A binder for this site on the ribosomal-processing cysteine protease Prp of Phascolarctobacterium has to solve two chemical problems at once. Hydrophobic and aromatic side chains on a helix and neighbouring strand lie beside an acidic loop, so it must cover greasy surface while accommodating charges that are costly to strip of water.

Target sequence: MIRYELNMTPNDIDLKIAGHDEEHSKEFHAVCGMVSAVSQSCVYGIVHFCDDYELAEYAPGRIRVKAKNQPTARALCLSCVAGLNAIKQQFPSDFEG

Starting antibody Fv: VH: EVQLQESGPSLVKPSQTLSLTCSVTGVSIDNFVLNWIRKFPGNKFEYMGYIFDPSYTSYNPSLKSRISFTRDTSKNQFYLKLNSVTTEDTATYYCAILQLGIWGAGTTVTVSS VL: DVVMTQSPVSLPVSLGDQASISCRSSQSLLNDNGYSNLHWFLQKPGQSPKLLIYKNSNRASGVPDRFSGSGSGTDFTFKISRVEAEDLGVYFCFQKFQSFYTFGGGTKLEIK

Predicted complex (target, then binder):
């Protein structure tokens, strides 16, 4: 099951995305592809435009990005979550919580 | 302790391809932006670009399509390939993980007939 | 491209003197985190570059407090309060903008 969480304080961002590497069904495989595209786009933006970040986890089906809560990193992470929210709204049974 | 070491030929003929290896110990390369930089005679540094993963590289526009980077996480190595070299490519080549402030010792490559 | 202009090219000093090196960028280096993404390193012959100052004014680990950086926007200064023999070599400023780095031309610190 796909899960994601964004924790944001005035100083720090912690974005976790996991469970998007399983082959369960045709639908779940397609949804994992959507989640991978959105999450990977966010990671690439962080890597290119941000300086104060850490990829605490970066593997198939498991991403954890820690960053300072700065305008660029905040915008990238909020945009990523907005995309994940849209996917979850269409395919709620493929996500946890 | 994190260490980077460049290896490859010290002499390459014009029009050939320069291939260099960076071997990394003390940290997994998976989670880092992996950089190549070169220093020309006269203390002039040029940033060549980076590789983050197999689908995400960024190259100095001045090197156009002559350059490519790859990596092998199982060997903890990353690689530079520079095609169609000329004498203007004579330089000391460095690999670096600039996020950690760590550079290799450099390898000097001379392009000469 | 962000052009980095470093001066002087050569800086002869006596041991114990203060040394001052200037670096100017073609555009502001202030980022949206509120600091300047400008750094300084030293390279001695046959050695790896050694980071001294990062983000304008922060000393890297193990760097003595006689080394300092200051400045803002486009104009930056690196100082050594009392030059020691081990400080001789070539000093460079460099900057990062959108994961692309450019470098100053270097300043050779040498004994008079």
């Amino acid at each position: 099951m796909i899960r994601y969480e964004l924790n944001m304080t005035p100083n720090d961002i912690d974005l976790k995305i996991a469970g998007h590497d399983e082959e369960h069904s045709k639908e779940f495989h397609a949804v994992c592809g959507m989640v991978s595209a959105v999450s990977q786009s966010c990671v690439y933006g962080i890597v290119h435009f941000c300086d104060d970040y850490e990829l605490a986890e970066y593997a198939p089906g498991r991403i954890r990005v820690k960053a300072k809560n700065q305008p660029t990193a905040r915008a990238l992470c909020l945009s990523c979550v907005a995309g994940l929210n849209a996917i979850k709204q269409q395919f709620p049974s493929d996500f946890e919580g | 302790e994190v260490q980077l070491q460049e290896s490859g030929p010290s002499l390459v003929k014009p029009s050939q391809t320069l291939s260099l290896t960076c071997s990394v110990t003390g940290v997994s390369i998976d989670n880092f932006v992996l950089n190549w930089i070169r220093k020309f005679p006269g203390n002039k540094f040029e940033y060549m670009g980076y590789i983050f993963d197999p689908s995400y590289t960024s190259y100095n526009p001045s090197l156009k399509s002559r350059i490519s980077f790859t990596r092998d996480t199982s060997k903890n190595q990353f690689y530079l390939k520079l095609n169609s070299v000329t004498t203007e490519d004579t330089a000391t080549y460095y690999c670096a993980i600039l996020q950690l402030g760590i550079w290799g010792a450099g390898t000097t490559v001379t392009v000469s007939s | 491209d962000v052009v980095m202009t470093q001066s002087p090219v050569s800086l002869p000093v006596s041991l114990g003197d203060q040394a001052s090196i200037s670096c100017r960028s073609s555009q502001s280096l202030l980022n949206d985190n509120g600091y300047s993404n400008l750094h300084w390193f030293l390279q001695k012959p046959g050695q790896s570059p050694k980071l001294l100052i990062y983000k304008n004014s922060n000393r890297a680990s193990g760097v003595p407090d006689r080394f300092s950086g200051s400045g803002s926007g486009t104009d930056f200064t690196f100082k050594i309060s009392r030059v020691e023999a081990e400080d001789l070599g070539v000093y460079f400023c460099f900057q990062k903008f959108q994961s692309f780095y450019t470098f100053g031309g270097g300043t050779k610190l040498e004994i008079k």

Residues are numbered sequentially along each chain, not by an antibody convention. Every structure and binding outcome here is a computational prediction, and none comes from an assay. Each mutant is compared with the template, the best design so far.

## Mutant 1

Q: Which binds more strongly, heavy-chain F52→N or the template?

A: The template, by a wide predicted margin. In CDR-H2, F52 nestles among target V43, Y44, V47, L55 and Y58. Small, polar asparagine probably cannot replace a ring in this hydrophobic patch, though the mutant yields no reliable pose to inspect.

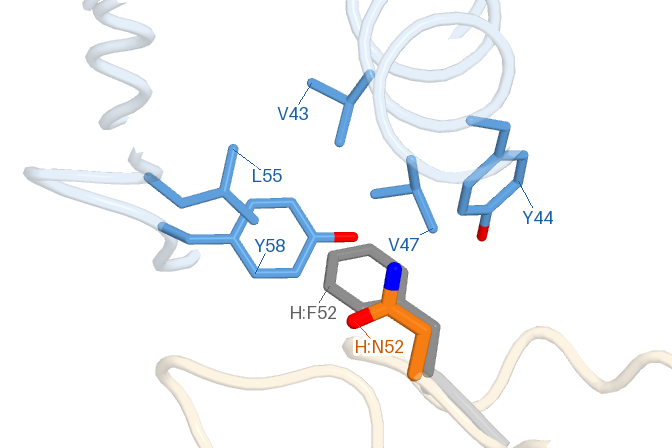
Heavy-chain F52→N laid onto the template's pose, with the old side chain gray, the new one orange and target V43, Y44, V47, L55 and Y58 blue. Here and below, any dashes link polar atoms that lie close in one sampled model; a bond that most other predictions lack is treated as absent in the text.

## Mutant 2

Q: Does binding get better or worse with light-chain D32→E + S99→A?

A: Neither, the prediction suggests. In CDR-L1, the longer E32 keeps the aspartate's contacts with target P71 and T72 and also reaches Q70. In CDR-L3, A99 retains a backbone hydrogen bond to target H48 but gives up the serine hydroxyl's bonds to the V47 and H48 backbone. Gain and loss may cancel, and the template stays.

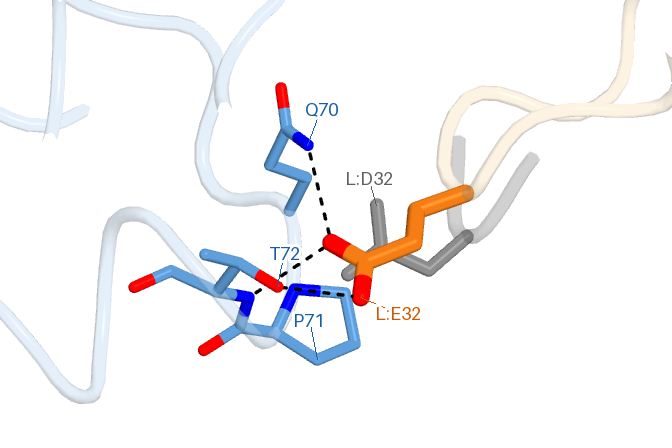
Light-chain D32→E with target Q70, P71 and T72.

## Mutant 3

Q: Would heavy-chain Y56→F be a step backward?

A: No, it is a predicted step forward, and becomes the template. This CDR-H2 ring loses its hydrogen bond to the backbone of target Y44, but still lies against Y44 and now meets H48. Light-chain N33 also loses a bond to target Q70. The ring plausibly settles better against the helix without a hydroxyl to satisfy.

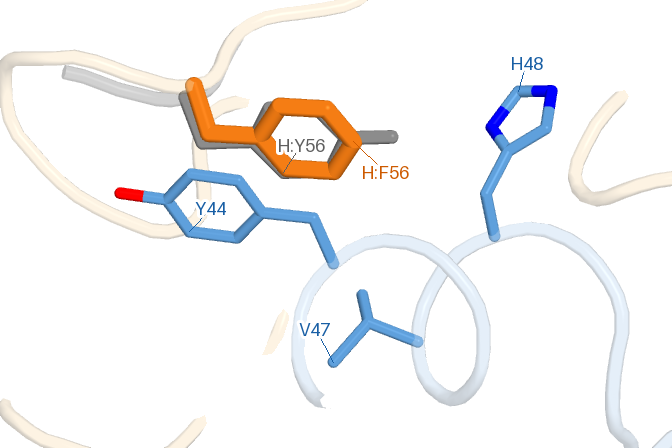
Heavy-chain Y56→F with target Y44, V47 and H48.

## Mutant 4

Q: What is the outcome of heavy-chain T57→I + Q99→R?

A: A predicted improvement, and both mutations are carried forward. Position 57 has no stable target contact before or after. In CDR-H3, R99 keeps the glutamine's hydrogen bond to target Y53, adds one to its backbone and rests against it. Heavy-chain N31 gains contact with target L55, and V33 and F56 with target V47, while light-chain N31 and D32 lose hydrogen bonds. A long, positive side chain should suit the nearby acidic loop, but the pairing leaves credit unassigned.

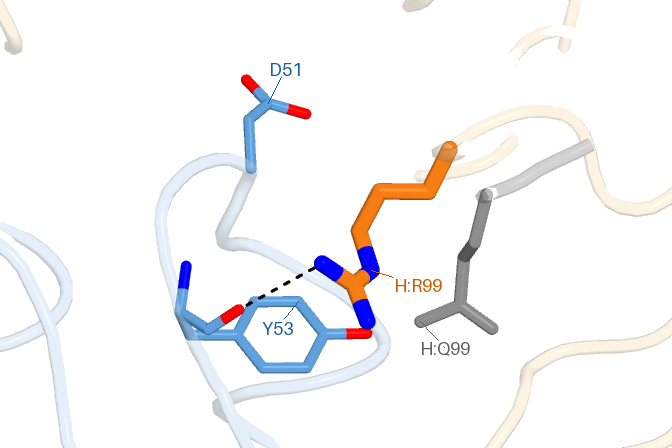
Heavy-chain Q99→R with target D51 and Y53.

## Mutant 5

Q: Does the antibody bind better with heavy-chain N31→V + light-chain D32→V?

A: Yes, it is predicted to, and this becomes the template. In CDR-H1, V31 keeps the asparagine's contact with target L55 but not Y58. Light-chain D32 by now only grazes target P71, and valine grazes P71 and T72. Heavy-chain R99 gains contact with target D51. Shedding polar groups that lack hydrogen-bond partners may help, though neither mutation is tested alone.

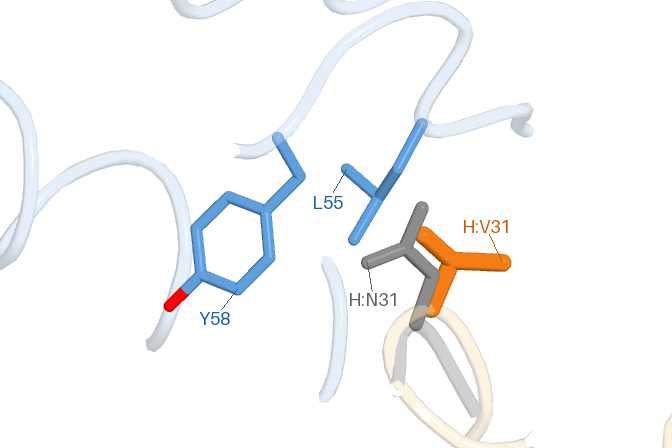
Heavy-chain N31→V with target L55 and Y58.

## Mutant 6

Q: How does heavy-chain Y50→N + light-chain Q98→W rank against the template?

A: The template is expected to bind more strongly. Heavy-chain Y50 touches and hydrogen-bonds to target H48, which the shorter asparagine does not reach. W98 still meets target F49 but lacks the glutamine's backbone bond to H48. Bonds from light-chain S99 to H48 and heavy-chain D53 to target Y58 also vanish. Either mutation could be loosening the hold on H48.

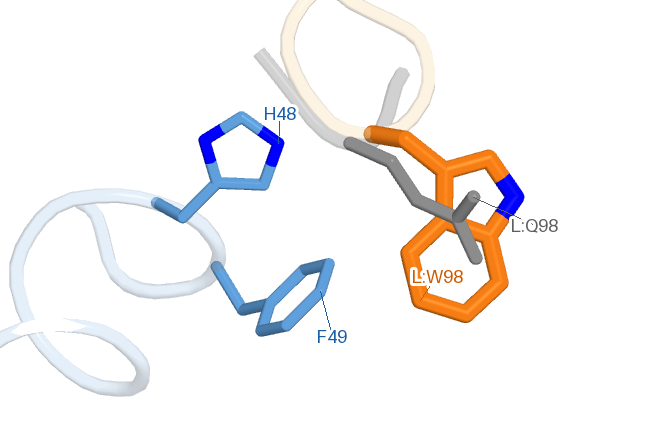
Light-chain Q98→W with target H48 and F49.

## Mutant 7

Q: Is binding better or worse with heavy-chain F56→V?

A: Worse, according to the prediction. Phenylalanine spans target Y44, V47 and H48, whereas valine meets only Y44. Hydrophobicity alone seems insufficient without the reach to cover this stretch of helix.

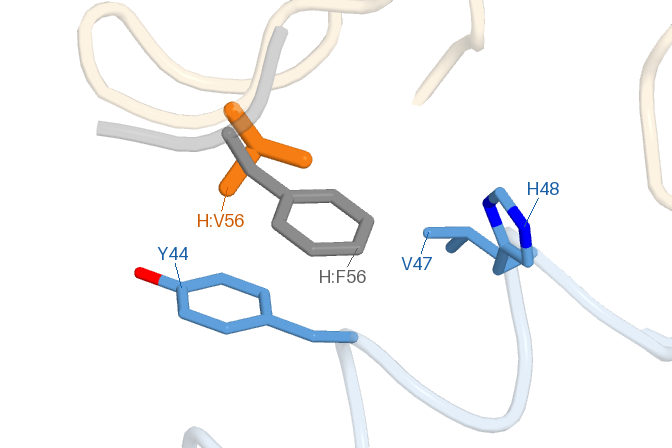
Heavy-chain F56→V with target Y44, V47 and H48.

## Mutant 8

Q: Would heavy-chain R99→H + light-chain N37→F be a step backward?

A: Yes, predicted binding worsens sharply. H99 still touches target Y53 and bonds to its backbone, but loses the side-chain bond and the contact with D51. In CDR-L1, F37 replaces a hydrogen bond to target D51 with mere contact, and light-chain Y35 loses its hold on D51 too. Together, the mutations probably leave that carboxylate short of polar partners.

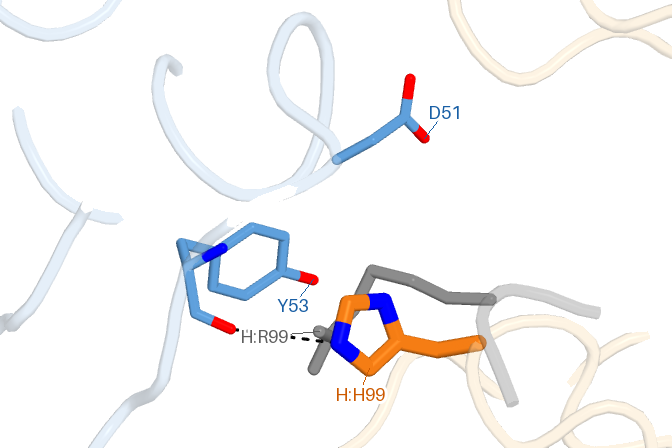
Heavy-chain R99→H with target D51 and Y53.

## Mutant 9

Q: What does heavy-chain V31→L do to binding?

A: No meaningful shift is predicted, so valine stays. Valine sits against target L55, while leucine only brushes L55 and Y58. This position appears to tolerate either aliphatic side chain.

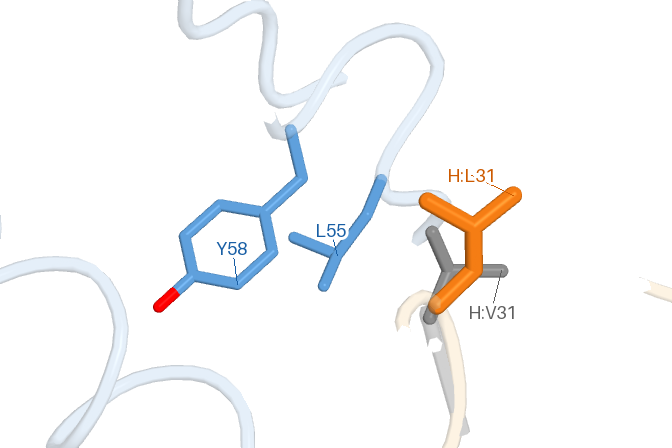
Heavy-chain V31→L with target L55 and Y58.

## Mutant 10

Q: Does the antibody bind better with heavy-chain F56→I + R99→N?

A: No, modelled binding is weaker. Like valine, I56 meets target Y44 but misses V47 and H48. N99 keeps a hydrogen bond to target Y53 but loses arginine's other contacts with Y53 and D51. Heavy-chain V33 and D53 also let go of target V47 and Y44, respectively. Lost reach at either position could explain the decline.

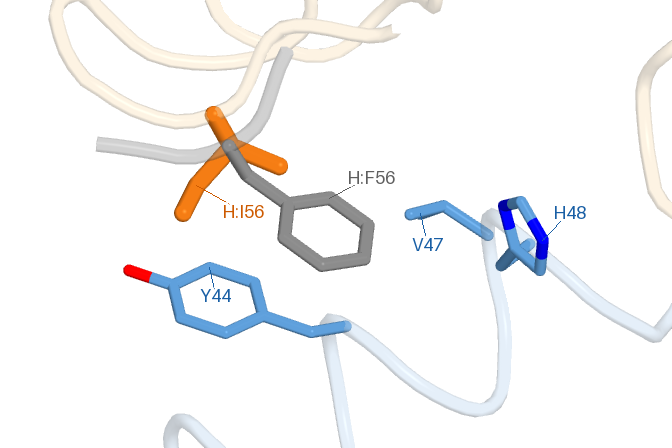
Heavy-chain F56→I with target Y44, V47 and H48.

## Mutant 11

Q: Which binds more strongly, heavy-chain F56→Y + light-chain N37→Y or the template?

A: The template is predicted to be far stronger. Y56 touches target Y44 and V47 and hydrogen-bonds to H48 and the Y44 backbone, while heavy-chain Y50 loses H48. Y37 touches target D51 without the asparagine's hydrogen bond. Mutant 3 already favors phenylalanine at 56, so the loss may be shared, but both mutants with a ring at light-chain 37 fare very poorly.

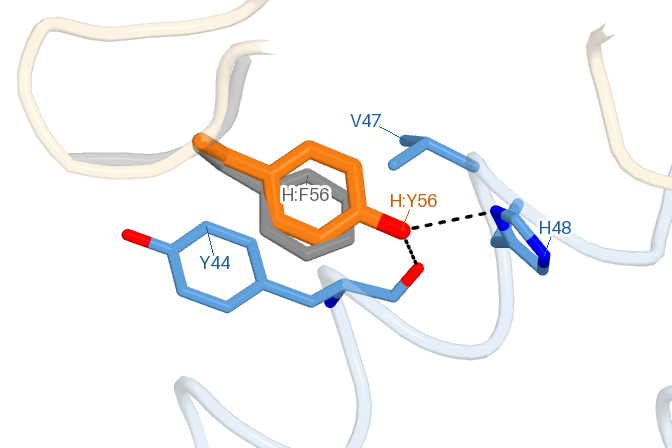
Heavy-chain F56→Y with target Y44, V47 and H48.

## Mutant 12

Q: Does binding get better or worse with heavy-chain F56→M + light-chain Y35→K?

A: Much worse, the model suggests. Methionine preserves contact with target Y44, V47 and H48, although heavy-chain V33 and Y50 lose their hold on that helix. In CDR-L1, Y35 lies against target D51 and hydrogen-bonds to it, whereas lysine finds no lasting contact. A positive charge near an acidic loop is apparently no guarantee of a salt bridge, though the mutations' effects cannot be separated.

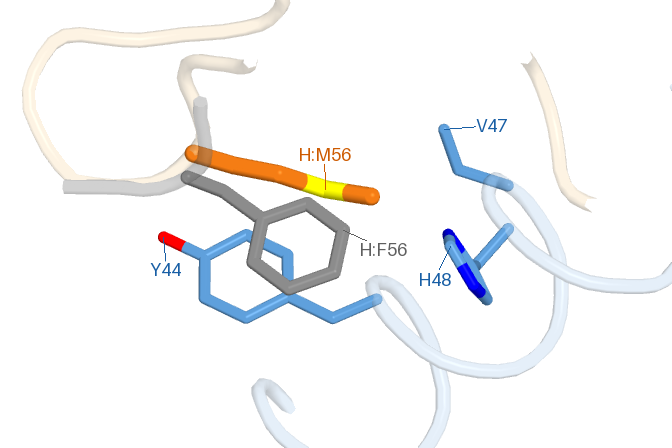
Heavy-chain F56→M with target Y44, V47 and H48.

## Mutant 13

Q: Would heavy-chain F52→I be a step backward?

A: Yes, a large one in the prediction. Isoleucine keeps target V47 and Y58 but misses V43, Y44 and L55. Nearby, heavy-chain D53 loses target Y44 and F56 loses H48. A branched side chain seems unable to fill the space that the flat ring occupies.

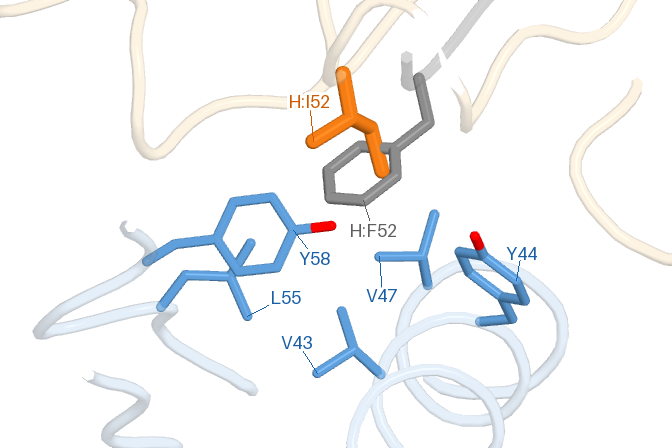
Heavy-chain F52→I with target V43, Y44, V47, L55 and Y58.

## Mutant 14

Q: What is the outcome of light-chain Y35→L?

A: A large predicted reduction. Leucine loses both the hydrogen bond and the contact with target D51, and only skims D52 and Q70. Heavy-chain R99 slips off D51 as well. This lone mutation shows that the tyrosine matters, probably by placing a ring and a hydroxyl against the aspartate.

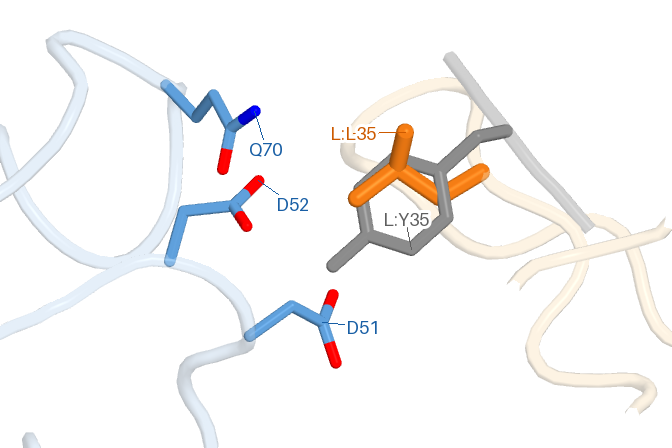
Light-chain Y35→L with target D51, D52 and Q70.

## Mutant 15

Q: Does the antibody bind better with heavy-chain D53→W + light-chain Y35→K?

A: No, it is expected to bind far worse. In the template, heavy-chain D53 hydrogen-bonds to target Y44 and Y58, and light-chain Y35 to target D51. Tryptophan cannot accept hydrogen bonds as a carboxylate does, but no dependable pose emerges, and losing Y35 might suffice to explain the drop.

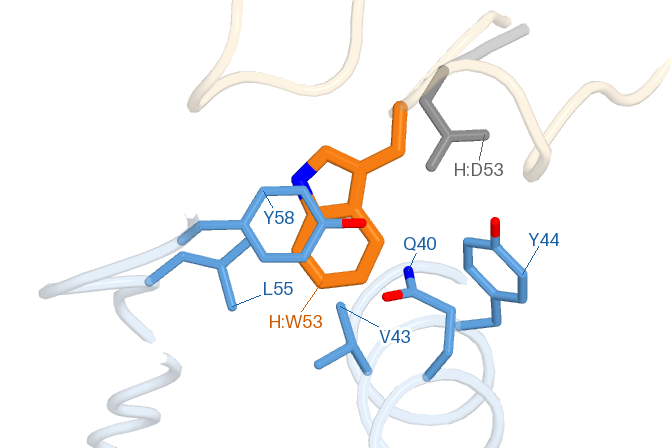
Heavy-chain D53→W laid onto the template's pose, with target Q40, V43, Y44, L55 and Y58.

## Mutant 16

Q: How does heavy-chain V31→L + F52→W rank against the template?

A: Far below it in predicted binding. L31 again only brushes target L55 and Y58. Since that mutation alone changes little, tryptophan is the likely cause. It touches the same target residues as phenylalanine, but heavy-chain V33 loses target V47, and heavy-chain Y50 and light-chain S99 no longer press against H48. The larger ring may push its neighbours off the helix.

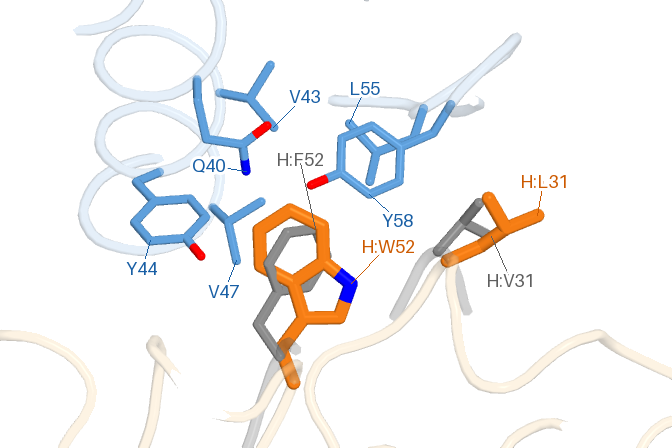
Heavy-chain F52→W + V31→L with target Q40, V43, Y44, V47, L55 and Y58.

## What the target wants

The best design is mutant 5, carrying heavy-chain N31→V + Y56→F + T57→I + Q99→R and light-chain D32→V. Its interface is confidently modelled, and it is predicted to bind far better than the start.

Final sequence: VH: EVQLQESGPSLVKPSQTLSLTCSVTGVSIDVFVLNWIRKFPGNKFEYMGYIFDPSFISYNPSLKSRISFTRDTSKNQFYLKLNSVTTEDTATYYCAILRLGIWGAGTTVTVSS VL: DVVMTQSPVSLPVSLGDQASISCRSSQSLLNVNGYSNLHWFLQKPGQSPKLLIYKNSNRASGVPDRFSGSGSGTDFTFKISRVEAEDLGVYFCFQKFQSFYTFGGGTKLEIK

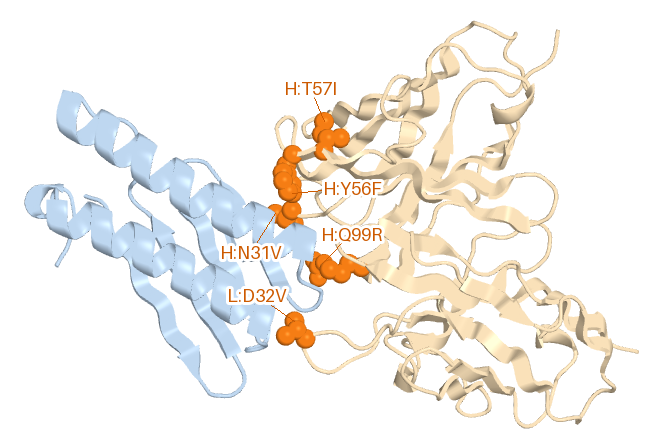
The final complex, with the target pale blue, the binder pale orange and side chains that differ from the start as orange spheres.

On the hydrophobic side, the predictions favor phenylalanine at heavy-chain 52, fitted among target V43, Y44, V47, L55 and Y58, and at heavy-chain 56, spanning Y44, V47 and H48. Heavy-chain 31 accepts valine or leucine. Around them, the favored design keeps polar links from heavy-chain D53 to target Y44 and Y58, and from heavy-chain Y50 and light-chain Q98 and S99 to target H48.

At the acidic loop, the predictions favor well-placed hydrogen-bond donors and positive charges. Light-chain Y35 has the clearest support. It joins light-chain N37 and K96 around target D51, while light-chain K55 pairs with target D52 and heavy-chain R99 reaches D51 and Y53.

They argue against smaller or bulkier replacements at heavy-chain 52, short branched side chains at heavy-chain 56 and loss of light-chain Y35. On the evidence of paired mutations only, they also disfavor rings at light-chain 37 and shorter side chains at heavy-chain 99.